Designing a Minibinder for a CGNR Zinc Finger Protein

The surface this binder covers has two parts: a stretch of strands rich in asparagine, and neighboring helices that mix charged side chains with leucine and isoleucine. It belongs to a zinc finger CGNR domain-containing protein from the Bacteroidota/Chlorobiota group. Every structure and binding outcome here is a computer prediction rather than a measurement.

Target: MEKWKFVGGNIAIDFVNSIGGRNENGIDNYTIRDEKFNSYEDIVDWAKEIGIISTTVSKKLITSASENSKEANKIFERAILLREALYRIFRHWIEEKKPSAEDMEILNKECSIARENQELIFSSNKFIWDFKFEDHNLNIILWKVALSAAELLTSERLSRLKRCPGEDCGWLFIDMSKNQSRQWCDMKDCGNFEKVRRFREKQK

Starting binder, 74 residues: DLDALLRELIRRVRQATDLEQIFRAFELARQFAQALDRARRRRGRRSRGRFRRYQRAYNRAEREAIRKYLRLNR

Folding the sequences together gives this model.
Amino acid sequence: MEKWKFVGGNIAIDFVNSIGGRNENGIDNYTIRDEKFNSYEDIVDWAKEIGIISTTVSKKLITSASENSKEANKIFERAILLREALYRIFRHWIEEKKPSAEDMEILNKECSIARENQELIFSSNKFIWDFKFEDHNLNIILWKVALSAAELLTSERLSRLKRCPGEDCGWLFIDMSKNQSRQWCDMKDCGNFEKVRRFREKQK
Amino acid sequence: DLDALLRELIRRVRQATDLEQIFRAFELARQFAQALDRARRRRGRRSRGRFRRYQRAYNRAEREAIRKYLRLNR
């Protein structure tokens, strides 16, 4: 029914969660279950629904992608690479391990490109950071995600990052609960499923 | 067939010499991962060892593809 569920508490985390789950067999050994990004247009839909672009911008990006399909596909590929690099960076953080140099290089390359395309503007009596060509630059979503990830990685909120222990889930979330007591990406789904599974295992 | 897809993935990663070719390898990697996921859901627990071998080979190929991407993109 709902294509997108946003429970991560951060744009970059919800970007990482744009799949049904990750089937892990050890750190860095996983495959994706139920991929939800199958084209650049899916990423545009995701970005509109999470609210980082307007409906107007989303329509312009779709038109631009159809007119520049080869470039849109290259950006789609970079977005998937970034998503998985971010997952591994965050996963290593949770396990108190260093991220790989390769994953950091992927993230830093995207951040460098994004920062190169920011400009400081004066609007509505204040200074803001903005992106040039936001409404037609096919990269805008990737830039916003990369910079959001960098902001999270350098923030105190990173200490609240957790991975859902649900079987074949592995979604990430920022636990803003009192005493950091949140265990599941969604108690209604993964929490209840695991309680039922544990009950059945004990009944055997 | 998972064996055929995996062989082709390994070949594409090895033979890629430009960014377009490496992106085609990533596309095939995603196709393999989808095929592996479908096979896992059909087969259940009895095939766990076979799927773990495929998963490891896929992850190795993906890591090599990433290293090559980074070299080509520098």

Each candidate makes two substitutions in the reference, the best binder so far, so neither can be judged alone. Residues belong to the binder unless assigned to the target.

Problem. N59 hydrogen-bonds to target N29, and L70 lies against target E102, E105 and I106. Do N59F and L70K improve predicted affinity?

Solution. No, it drops sharply. F59 touches target D28 and N29 without the hydrogen bond. K70 pairs with target E105, but the salt bridges of E20, R67 and R74 disappear. Lysine may be a poor replacement for leucine's broad nonpolar contact.

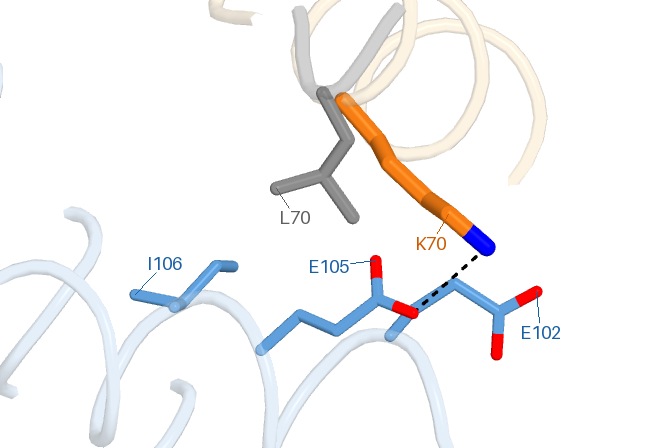
L70K beside target E102, E105 and I106, with the old side chain gray, the new one orange and target residues blue. Here and below, any dashes link polar atoms that lie close in one sampled model; a bond that most other predictions lack is treated as absent in the text.

Problem. On helix 3, E62 grazes target R88 and R63 grazes target D28. Do E62Y and R63M hurt predicted binding?

Solution. No, they help, and this candidate becomes the reference. Y62 lightly touches target L81, E84 and R88, and M63 brushes target R88 and E102. Such faint contacts explain little, though Q55's new hydrogen bonds to target N25 and N29 may contribute.

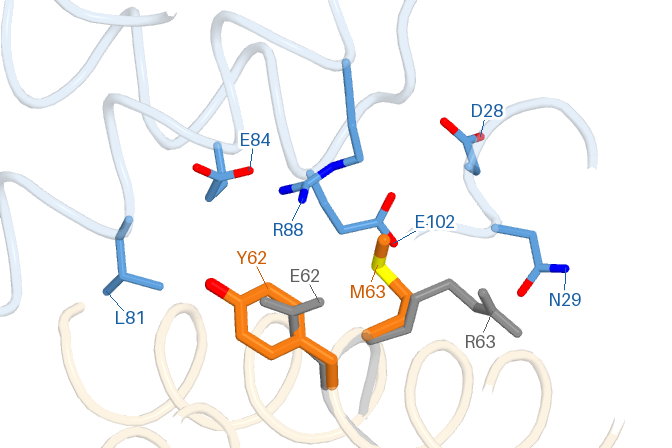
E62Y and R63M with target D28, N29, L81, E84, R88 and E102.

Problem. R43 has no steady partner, while Q55 hydrogen-bonds to target N23, N25, N29 and T31. Is R43S with Q55M a predicted upgrade or downgrade?

Solution. Neither; it is a sideways move, and the reference stays. S43 is also unengaged. M55 rests against target N23, N29 and Y30, perhaps making up in flexible packing for the lost hydrogen bonds.

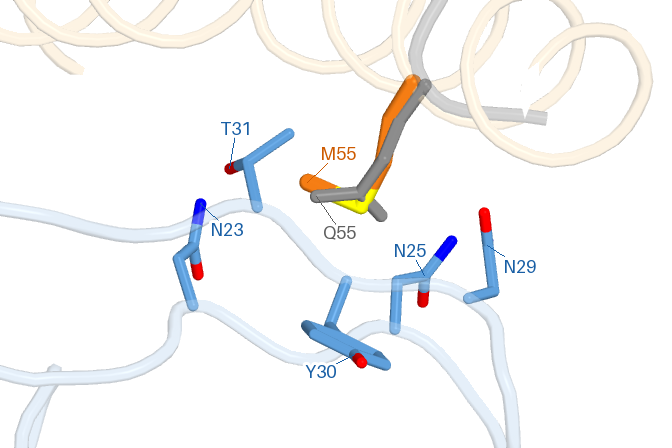
Q55M with target N23, N25, N29, Y30 and T31.

Problem. Q55 bonds to the target's strands, and I66 leans on target E102. Would Q55I and I66E leave predicted binding unaffected?

Solution. No, it would drop. I55 keeps only packing contacts. E66 forms a salt bridge with target R88 but sits near target D103, so repulsion between like charges may offset that gain.

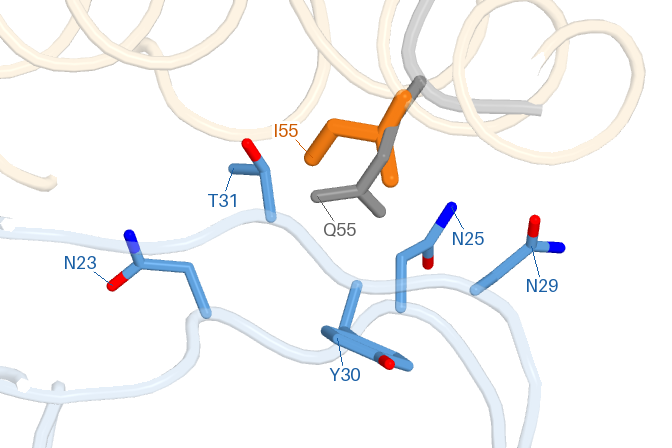
Q55I with target N23, N25, N29, Y30 and T31.

Problem. F23 on helix 2 contacts target K74 and E77, and Y69 on helix 3 contacts target L81. Do F23N and Y69W raise predicted affinity?

Solution. No, it falls steeply. The binder shifts, and neither new residue holds a steady contact. Asparagine probably offers too little nonpolar surface, and tryptophan may be too bulky for tyrosine's place.

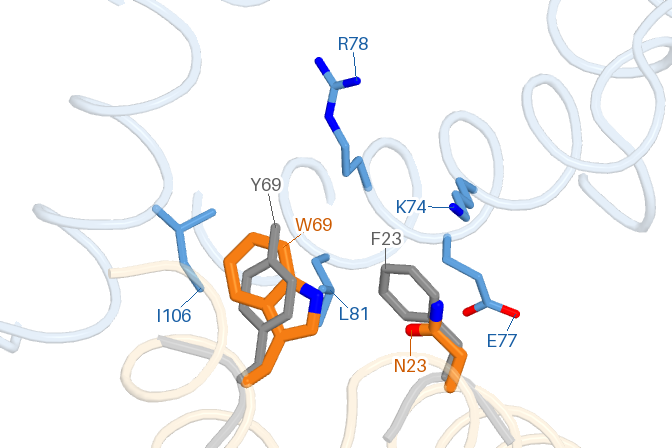
F23N and Y69W with target K74, E77, R78, L81 and I106.

Problem. R41 pairs with target D34 but also touches the like-charged target R33, and R74, the terminal residue, pairs with target E105. Do R41Y and R74K harm predicted binding?

Solution. No, the effect is essentially neutral, so the reference stands. Y41 has no steady contact and K74 only grazes target K109. Both salt bridges seem dispensable, perhaps because removing R41 also relieves a repulsion.

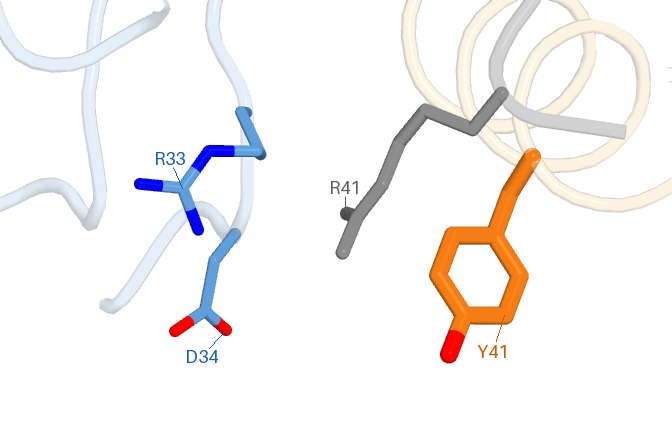
R41Y with target R33 and D34.

Problem. Q55 bonds to the strands, and M63 brushes target R88 and E102. Is Q55M with the reversion M63R a step up or down in predicted binding?

Solution. A step down. The binder docks differently, with M55 against target E2 and M187, and R63 paired with target E49. Since Q55M is tolerated alongside R43S, the returning arginine is the likelier cause.

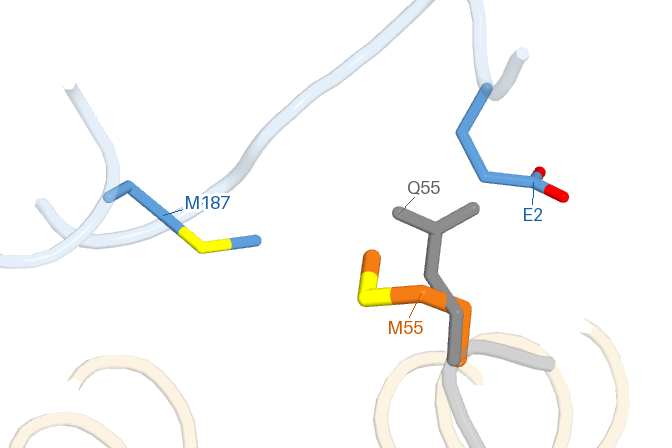
Q55M with target E2 and M187, the reference laid onto the candidate's pose.

Problem. E20 only skims target K70, and Y69 rests on target L81. Is predicted binding indifferent to E20Y and Y69L?

Solution. No, it drops greatly. The binder adopts another placement, where Y20 has no steady partner and L69 meets target R157. Leucine may be too short to hold the tyrosine's site.

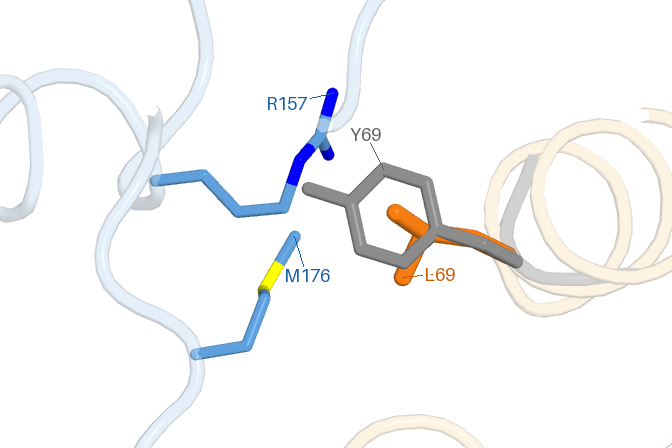
Y69L with target R157 and M176, the reference laid onto the candidate's pose.

Problem. R30 forms a salt bridge with target E77, and L70 contacts target E102 and E105. Do R30E and L70I strengthen predicted binding?

Solution. No, it weakens drastically, and no placement is reliable enough to read contacts from. Glutamate would plausibly repel target E77, and isoleucine, branched near the backbone, may fit less well than leucine.

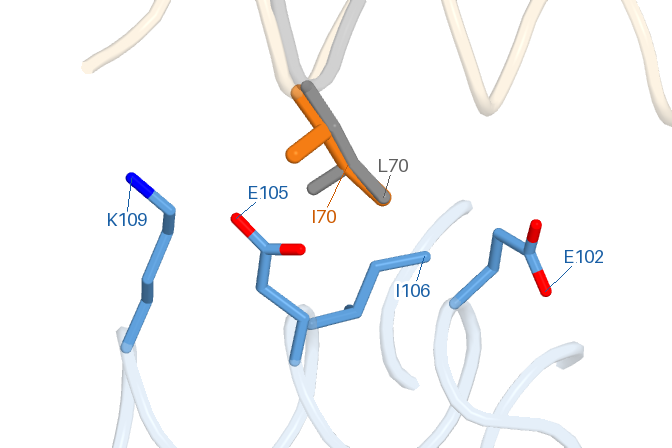
L70I with target E102, E105, I106 and K109, the candidate laid onto the reference's pose.

Problem. N59 hydrogen-bonds to target N29 and the backbone of target Y30, and N73 has a backbone hydrogen bond with target K109. Does predicted binding suffer from N59M and N73Y?

Solution. No, it holds about level, and the reference is kept. M59 lies against target N29 and Y30, while Y73 keeps the backbone bond and adds a hydrogen bond to target R78. Gains and losses may cancel.

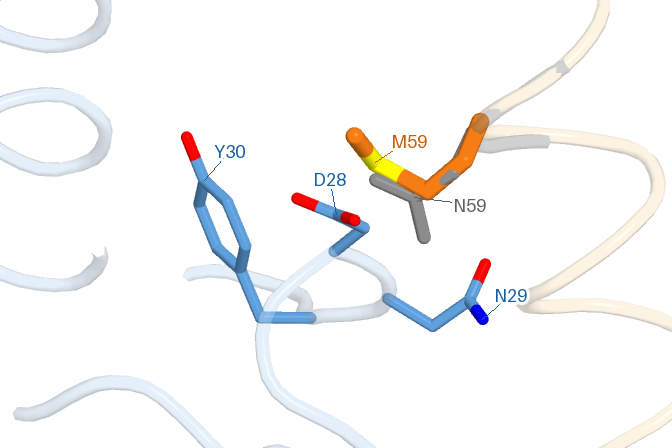
N59M with target D28, N29 and Y30.

Problem. On helix 2, A33 touches target T31 and D37 touches target R33. Is A33V with D37T a predicted upgrade or downgrade?

Solution. Neither, so the reference remains. The larger V33 reaches target I32 as well as T31, while T37 only skims I32. The added nonpolar contact may balance those lost with target R33.

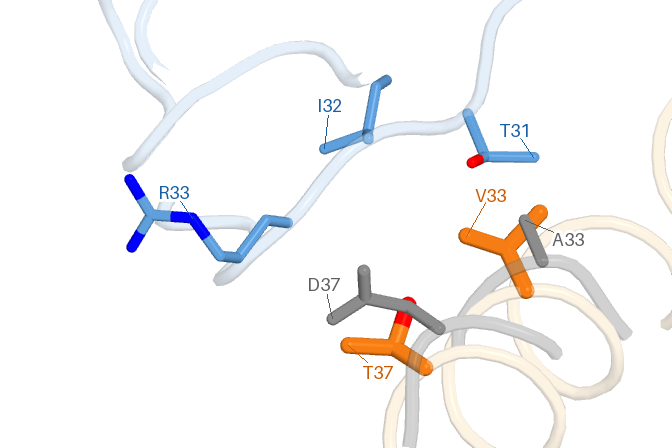
A33V and D37T with target T31, I32 and R33.

Problem. F26 and Y69 both press on target L81. Would F26L and Y69F leave predicted binding as it is?

Solution. No, it would fall a long way. Both new residues still reach target L81, so their contacts do not explain the drop. The ring at 26 or the hydroxyl at 69 may help seat the binder, since R52 and Q55 each lose a hydrogen bond to the strands.

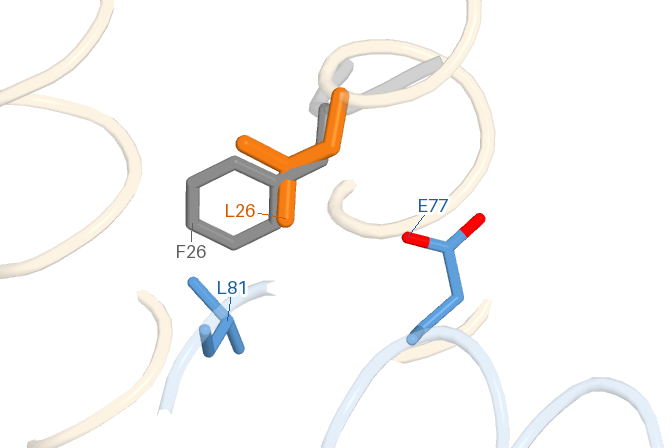
F26L with target E77 and L81.

Problem. R67 lies against target E102, and R74 pairs with target E105. Do R67Y and R74L improve predicted affinity?

Solution. No, it drops heavily, and the binder has no trustworthy placement. Unlike the tolerated R74K, these substitutions remove positive charge facing the target's glutamates, which may be the cause.

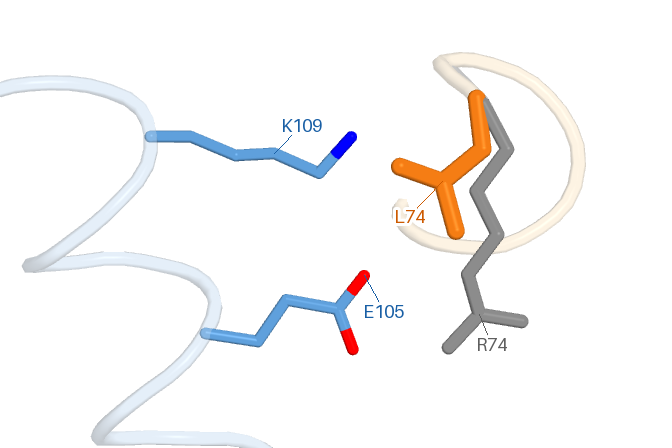
R74L with target E105 and K109, the candidate laid onto the reference's pose.

Problem. F23 contacts target K74 and E77, and R52 hydrogen-bonds to target N25. Do F23W and R52F hurt predicted binding?

Solution. No, they are essentially neutral, and the reference is unchanged. W23 spreads over target E77, R78 and L81, and F52 still touches target N25. Position 23 seems to accept a large ring where asparagine loses contact.

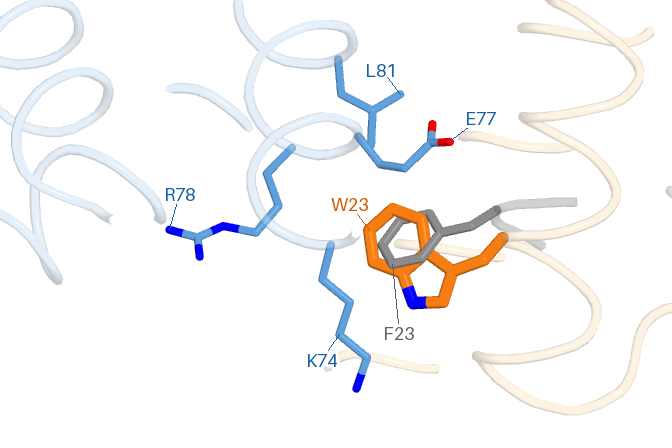
F23W with target K74, E77, R78 and L81.

Problem. Q55 bonds to the target's strands, and L70 sits against its helical E102 and E105. Is Q55N with L70N a predicted gain or loss?

Solution. A large loss. The binder relocates, with N55 hydrogen-bonding to target E2 and N70 to target R157. Asparagine is shorter than glutamine and more polar than leucine, so both parts of the original interface may loosen.

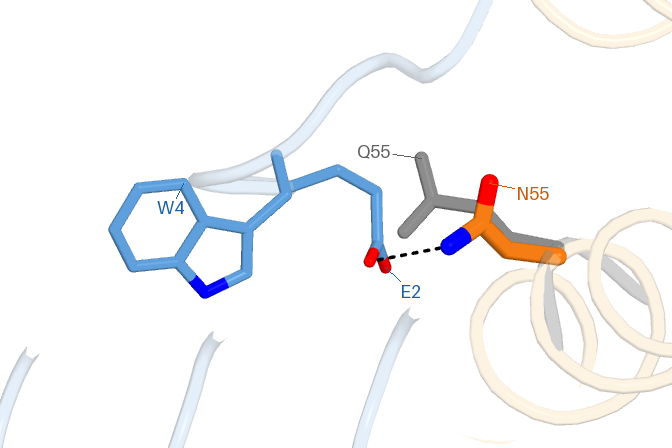
Q55N with target E2 and W4, the reference laid onto the candidate's pose.

Problem. R41 meets target R33 and D34, and Q55 bonds to the nearby strands. Would predicted binding be unaffected by R41G and Q55Y?

Solution. No, it would drop sharply. G41 has no steady contact, and Y55 touches target N25, Y30 and T31 without hydrogen bonds. Glycine may destabilize helix 2, and a rigid ring may adapt less well than methionine at 55.

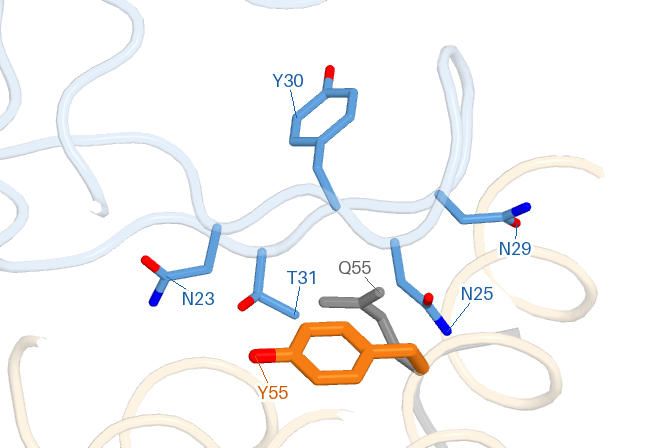
Q55Y with target N23, N25, N29, Y30 and T31.

Problem. L36 on helix 2 just brushes target T31, and S47, in a loop, has no steady partner. Do L36Y and S47D improve predicted affinity?

Solution. Yes, it improves, and this candidate becomes the reference. Y36 settles against target T31 as A33 loses that contact, and D47 remains unengaged. The ring's longer reach may help, though an indirect effect of the aspartate is also possible.

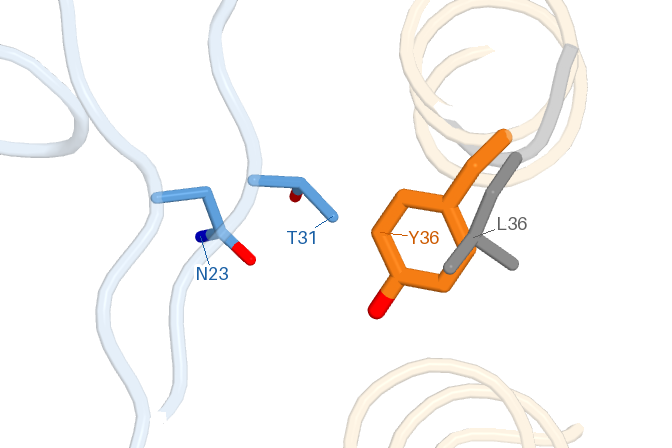
L36Y with target N23 and T31.

The best design overall carries E62Y, R63M, L36Y and S47D. It is predicted to bind better than the starting binder, and its interface is modelled with confidence.

Final binder: DLDALLRELIRRVRQATDLEQIFRAFELARQFAQAYDRARRRRGRRDRGRFRRYQRAYNRAYMEAIRKYLRLNR

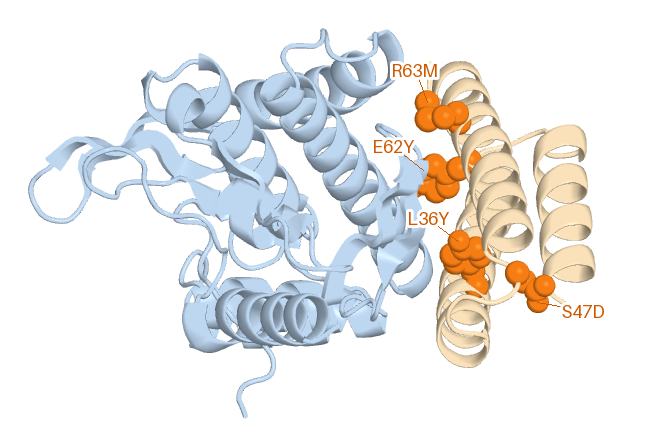
The final complex, with the target pale blue, the binder pale orange and side chains that differ from the start as orange spheres.

Against the target's helices, the predictions favor an aromatic ring at 23, F26 and Y69 on target L81, and L70 beside target E102 and E105. Every candidate that replaces Y69 or L70 fares far worse, although always with a second substitution. They also favor positive charges at 30, 67 and 74, facing target E77, E102 and E105, along with nonpolar I66 and the uncharged pair Y62 and M63.

Against the strands, the predictions favor Y36 and Y58 on target T31, with Q55 and N59 supplying hydrogen bonds, though flexible methionine can be tolerated at either of those two. They argue against short, branched or aromatic residues at 55, acidic residues at 30 or 66, glycine at 41, and restoring arginine at 63.